# Editing a minibinder against serine acetyltransferase

Target, serine acetyltransferase from Enterobacterales: MSVDELKQCLHREVIGHNKKPFSWGKAIHSAYKKPKKRFVFWWRLANFLYLSKSRYRQKLAKRINRNLFFKYNTEIELGTQIGAGLTIGHQAGIVISRRCKIGENFTVRQNTTIGLKSDNSNTLTIGNNVNIGANSCIISEHVVIGDNVTIGAGAFVNHDIPANSTYYSVNHSCIRPKE

Starting binder, 64 residues: MTPYEKRFRKFLKRAKRFAKALKKGDFSESDLKELYEFFQDWDYFADYDDFDDFDFFDYFDFYD

The predicted pose of the binder on its target:
Amino acid sequence: MSVDELKQCLHREVIGHNKKPFSWGKAIHSAYKKPKKRFVFWWRLANFLYLSKSRYRQKLAKRINRNLFFKYNTEIELGTQIGAGLTIGHQAGIVISRRCKIGENFTVRQNTTIGLKSDNSNTLTIGNNVNIGANSCIISEHVVIGDNVTIGAGAFVNHDIPANSTYYSVNHSCIRPKE
Amino acid sequence: MTPYEKRFRKFLKRAKRFAKALKKGDFSESDLKELYEFFQDWDYFADYDDFDDFDFFDYFDFYD
Repeated sequence: MSVDELKQCLHREVIGHNKKPFSWGKAIHSAYKKPKKRFVFWWRLANFLYLSKSRYRQKLAKRINRNLFFKYNTEIELGTQIGAGLTIGHQAGIVISRRCKIGENFTVRQNTTIGLKSDNSNTLTIGNNVNIGANSCIISEHVVIGDNVTIGAGAFVNHDIPANSTYYSVNHSCIRPKE
Repeated sequence: MTPYEKRFRKFLKRAKRFAKALKKGDFSESDLKELYEFFQDWDYFADYDDFDDFDFFDYFDFYD
């Protein structure tokens, strides 16, 4: 991961003003003032350090990501490929596996798990402009989610979703008398 | 100068050093140690700075 790629992510996700030039000072200031920007700032930086071949940088990245988990109750595994434009709504209870490849303009919300069912070598693929509602689970060996997909809150996803789709789960409630 | 103000000035100095290291794209081991200290001090100032109406980043040459 290059410094220019890191700057593109931080420009869109932390600074948020595409017409203004990038500045490290503005990125740091925004992360200082806005807790939602702060998580993304430190995670992007930790992931950048982790993707280097330096064991020292990787150790520091792991320390940062552990503290992010303790402070925000959100774990995006280091090494996860996420395109620019990441948006996190209410950074609480989010878990994302490093075996995910996620495109640009991804939105994820609280209490959402994105991961693999086992330690197999398969990758979960999520396209561009995907929006995932709160309290959703994407847990499978072989899921491909296309571009421009909206996933409703409370969804369970274990199947491919074609591009330009809205996916939601239907609940079937049961009432059973106590004995 | 209060101990809080002295610690805050040190935090801003670390932020400036970190921004400078990022602009170069090359981090020494010493730079990485300072980065971790900066990350740790973040909690002390950011979470409690809501009581201060001043934008301290404007008073320190923090921008590029």

The target site was mostly helical, combining nonpolar and aromatic residues (W24, I28, Y32, W42, L45, L60, I64) with basic ones (K33, R38, R57, R63, K71). The binder met it with two helices and a trailing loop. All structures and binding outcomes here were computed, not measured. Each mutant was compared with the template, the best design up to that point.

## Mutant 1: D49I

The binder's loop residue D49 had no stable target contact. In the modelled complex, D49I was an affinity-neutral change, and the template was kept. The isoleucine only grazed target Y32, probably burying too little surface to matter.

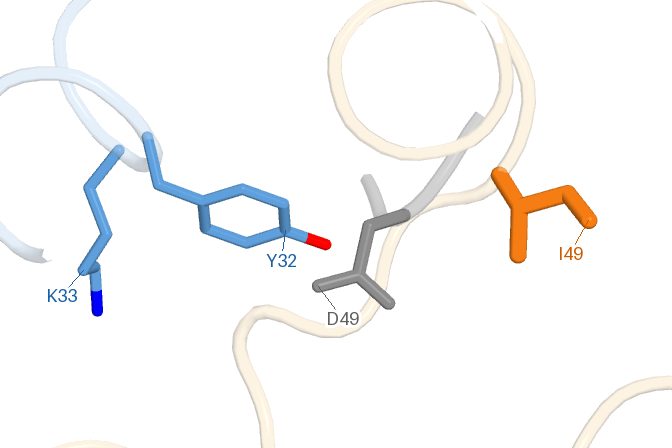
D49I near target Y32 and K33, with the old side chain gray, the new one orange and target residues blue. The close-ups each come from a single predicted structure, whose polar contacts are dashed; the text goes by what most predictions agree on, which may be fewer bonds.

## Mutant 2: F18Y

F18, in the binder's first helix, rested against target L45. The prediction for F18Y was reduced binding, so it was dropped. No reliable pose emerged, but the added hydroxyl may have been hard to accommodate in nonpolar surroundings.

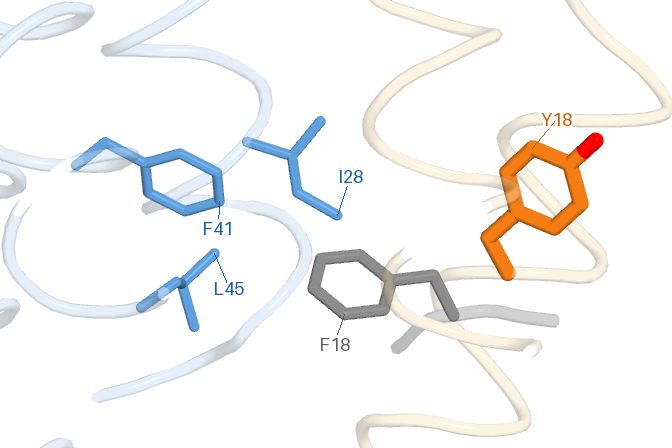
F18Y with target I28, F41 and L45.

## Mutant 3: D55L

The binder's loop residue D55 brushed target H29. D55L yielded a binder predicted to grip about as firmly as the template, which stayed. The leucine found no lasting partner, and a new salt bridge from binder D53 to target K33 brought no evident net gain.

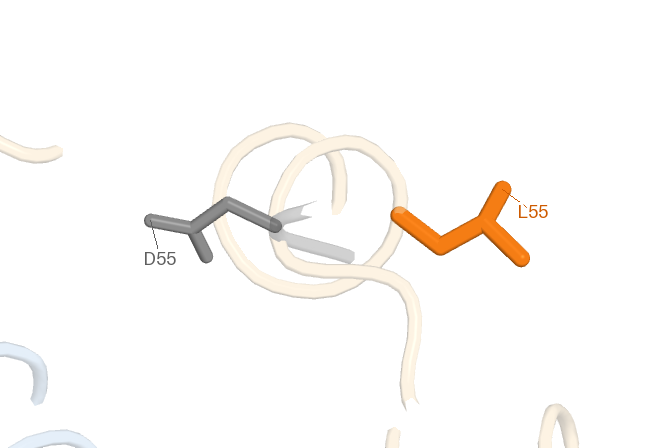
D55L, with the old binder overlaid on the new pose and no target residue near enough to draw.

## Mutant 4: L22K

L22, in the binder's first helix, packed against target W24. L22K was computed to be a strongly affinity-reducing change and was discarded. The complex could not be modelled with confidence; a charge was probably a costly substitute for leucine's hydrophobic contact with the indole ring.

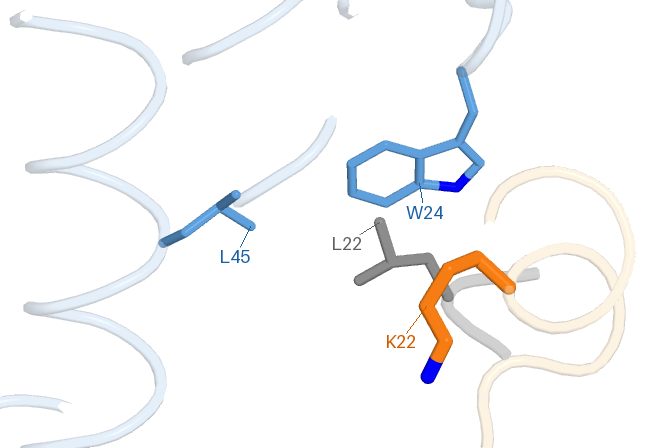
L22K with target W24 and L45.

## Mutant 5: F38K

F38, in the binder's second helix, lay against target W42. The predicted verdict on F38K was weaker binding, leaving the template unchanged. The pose was uncertain, but lysine plausibly failed to replace the broad nonpolar face of the ring.

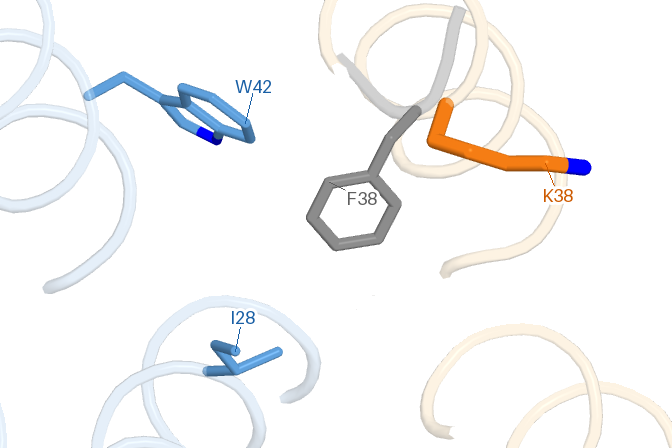
F38K with target I28 and W42.

## Mutant 6: F39H

The binder's neighboring F39 contacted target W42, I64, N67 and L68. F39H gave a binder expected to grip more firmly, and it became the template. Histidine retained the packing on target W42 and I64, lost L68 and hydrogen-bonded to N67. A polar ring apparently suited this boundary between nonpolar and polar surface.

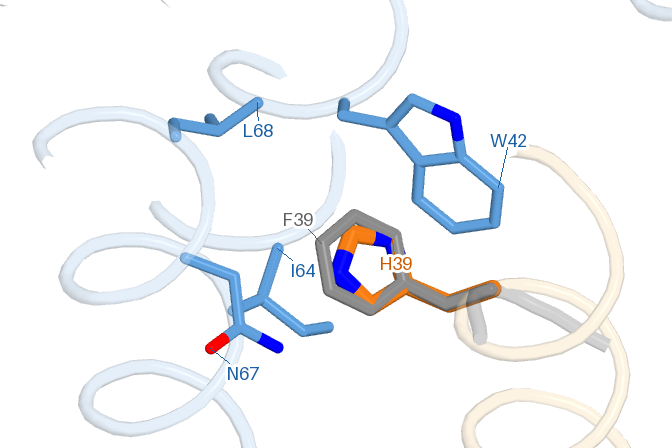
F39H with target W42, I64, N67 and L68.

## Mutant 7: F11D

F11, in the binder's first helix, packed against target Y32. F11D was predicted to lower affinity sharply and was not retained. No dependable pose was found. Aspartate removed an aromatic contact and may also have destabilized the helix.

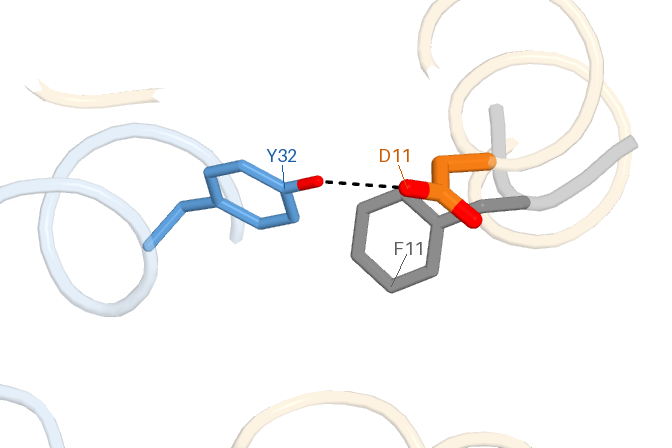
F11D with target Y32.

## Mutant 8: L35A + D55E + Y63E

Binder L35, in the second helix, packed against target W42 and L60. In the loop, D55 and Y63 hydrogen-bonded to target H29, and Y63 also lay against G25, K26 and H29. The prediction for the combination was reduced binding, and the template stood. Alanine scarcely reached target L60, and neither glutamate held a contact. Lost packing was a likely cause, though no single edit could be blamed.

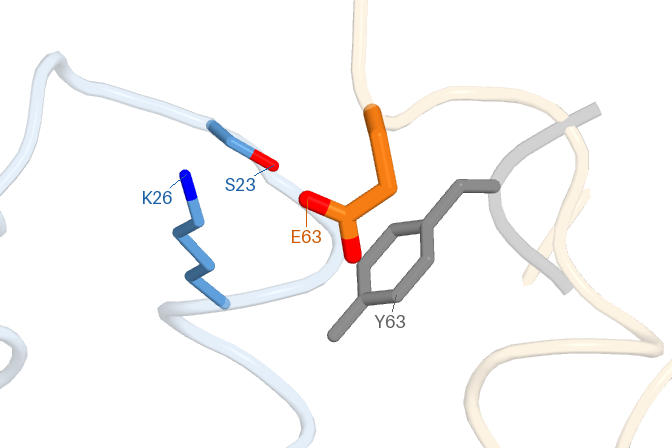
Y63E with target S23 and K26, the old binder overlaid on the new pose.

## Mutant 9: A19K + F57K + D61N

Binder A19, in the first helix, grazed target W24 and I28. In the loop, F57 covered target I28, H29 and Y32, while D61 had no stable partner. Together the edits yielded a firmer predicted grip, and all were carried forward. K19 packed against target I28, but K57 and N61 made no steady contact. Binder F18 gained target I28, F41 and W42. Repacking around the first helix may have helped, but the contributions could not be separated.

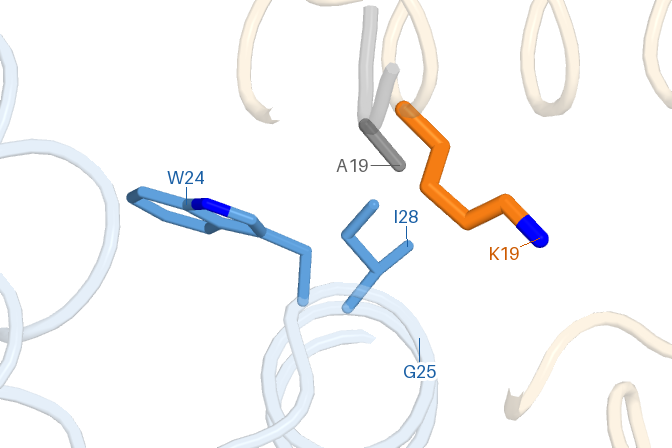
A19K with target W24, G25 and I28.

## Mutant 10: D47N

D47, in the binder's second helix, formed salt bridges with target R38 and K71. In the model, D47N was affinity-neutral, so aspartate stayed. Asparagine lost the bridges and only skimmed R38. Such ion pairs may have been worth little because water competes for the charges.

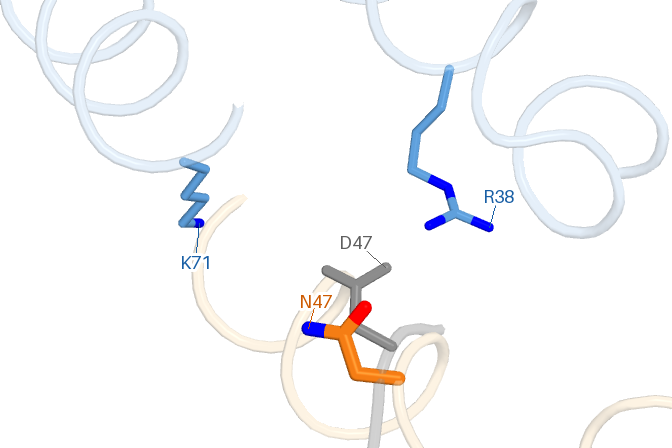
D47N with target R38 and K71.

## Mutant 11: D52S

The binder's loop residue D52 made a backbone hydrogen bond to target K33. D52S had no clear predicted effect on binding and was not adopted. Serine lightly touched target Y32 and K33, while nearby binder residues gained and lost backbone bonds. The loop seemed able to trade one arrangement for another.

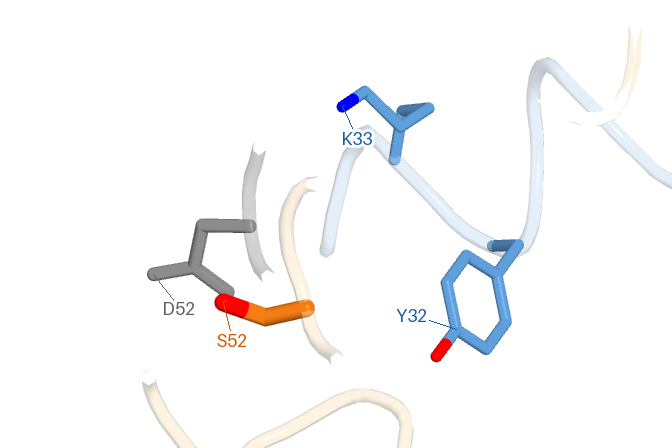
D52S with target Y32 and K33.

## Mutant 12: F18L

Binder F18 now packed against target I28, F41, W42 and L45. F18L produced a binder predicted to hold more firmly, and it became the template. Leucine kept only I28, while binder D26 gained a salt bridge to target R57 and binder Y36 a hydrogen bond to target N67. Considered alongside F18Y, this suggested that a smaller nonpolar side chain let the helices settle better.

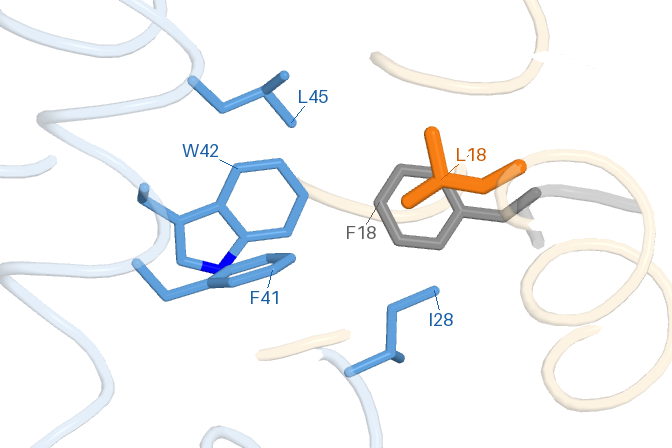
F18L with target I28, F41, W42 and L45.

## Mutant 13: R14K + W42M

Binder R14, in the first helix, had no stable target contact. Binder W42, in the second, lay against target A31, Y32, R38 and W42. The pair was computed to be affinity-enhancing and was carried forward. Methionine kept those partners, K14 remained unengaged, and binder L22, F51 and D53 gained backbone hydrogen bonds. Flexible methionine may have fitted more easily, although neither edit was tested alone.

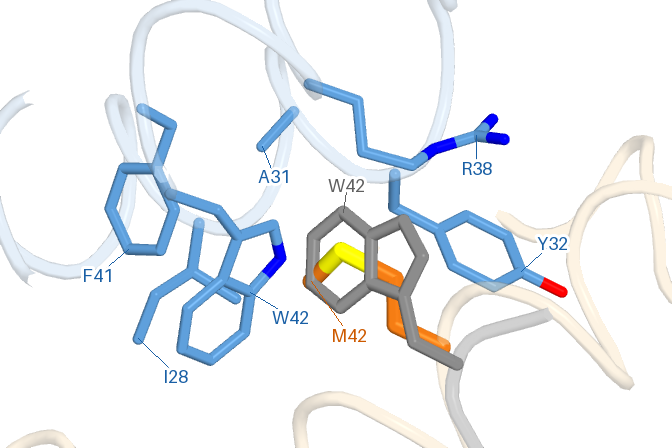
Binder W42M with target I28, A31, Y32, R38, F41 and W42.

## Mutant 14: K23E + E29K + Y36K

Binder K23, in the first helix, contacted target W24. In the second helix, E29 brushed target Y56, while Y36 packed against target L60, R63 and I64 and hydrogen-bonded to N67. The predicted result was weaker binding, so the edits were dropped. E23 and K29 packed against W24 and Y56 respectively. K36 lost I64 and N67 and brought a positive charge near target R63, a plausible but unisolated cause.

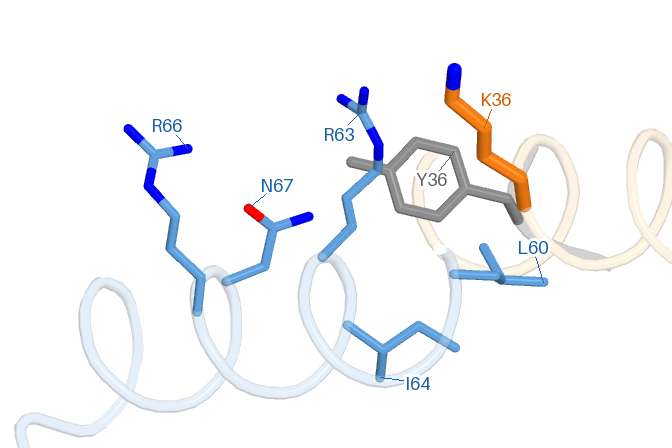
Y36K with target L60, R63, I64, R66 and N67.

## Mutant 15: Y36K + Q40E

This mutant changed the same binder tyrosine along with Q40, a turn further on, which grazed target N67. It was expected to grip less firmly than the template and was set aside. E40 formed a salt bridge with target R63, but K36 again sat near that arginine and packed only against target L60. The bridge apparently could not offset the repulsion and lost tyrosine contacts.

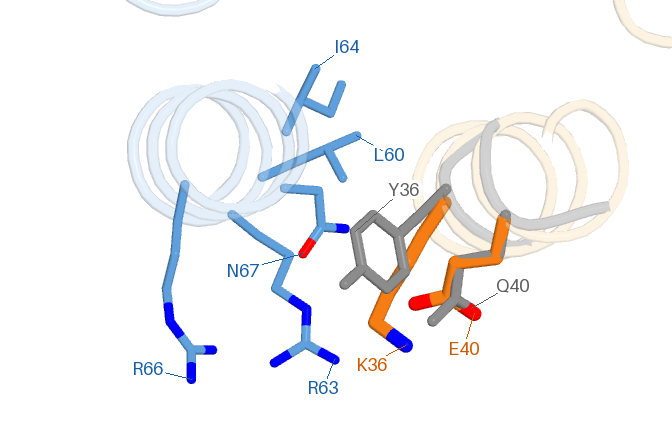
Y36K + Q40E with target L60, R63, I64, R66 and N67.

## Mutant 16: D53Y

The binder's loop residue D53 made a backbone hydrogen bond to target K33. D53Y was an affinity-reducing change in the model, and the template was retained. Tyrosine found no steady partner, and binder L22 and F51 also lost their backbone bonds. The bulky ring may have shifted the loop, or aspartate's charge may have mattered near K33.

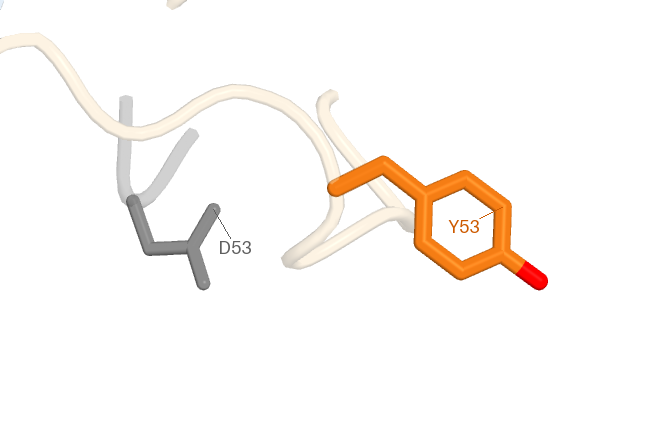
D53Y, with the old binder overlaid on the new pose and no target residue within drawing range.

## What the target wants from a binder

Mutant 13 was the best design overall, carrying R14K + F18L + A19K + F39H + W42M + F57K + D61N. Its interface was confidently modelled, and its predicted binding was far better than that of the starting design.

Final binder: MTPYEKRFRKFLKKAKRLKKALKKGDFSESDLKELYEFHQDMDYFADYDDFDDFDFKDYFNFYD

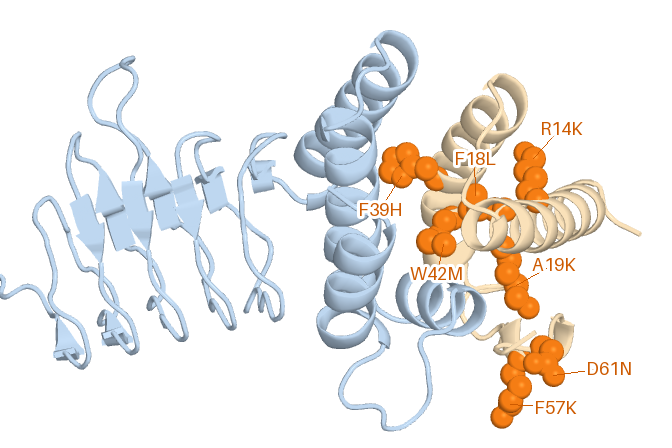
The final complex, with the target pale blue, the binder pale orange and side chains changed from the start as orange spheres.

The predictions favored hydrophobic cover for the target's aromatic residues: binder F11 on target Y32, L22 on target W24 and F38 on target W42. Charges at these positions were disfavored, especially at 11 and 22. Binder L32 and L35 extended this nonpolar surface.

Larger was not always better. Binder position 18 favored leucine over phenylalanine, and phenylalanine over tyrosine, while methionine at 42 belonged to a favored pair of edits. Near target N67, the predictions favored rings able to hydrogen-bond, as in binder H39 and Y36. Both mutants with lysine at 36, beside target R63, fared worse.

The binder's loop followed target H29, Y32 and K33 through backbone hydrogen bonds and aromatic packing. Hydrophobic edits at 49 and 55 brought no predicted gain, and tyrosine at 53 was disfavored. The charges at 47 and 52 appeared individually dispensable, so the predictions favored preserving well-fitted packing above preserving every charge.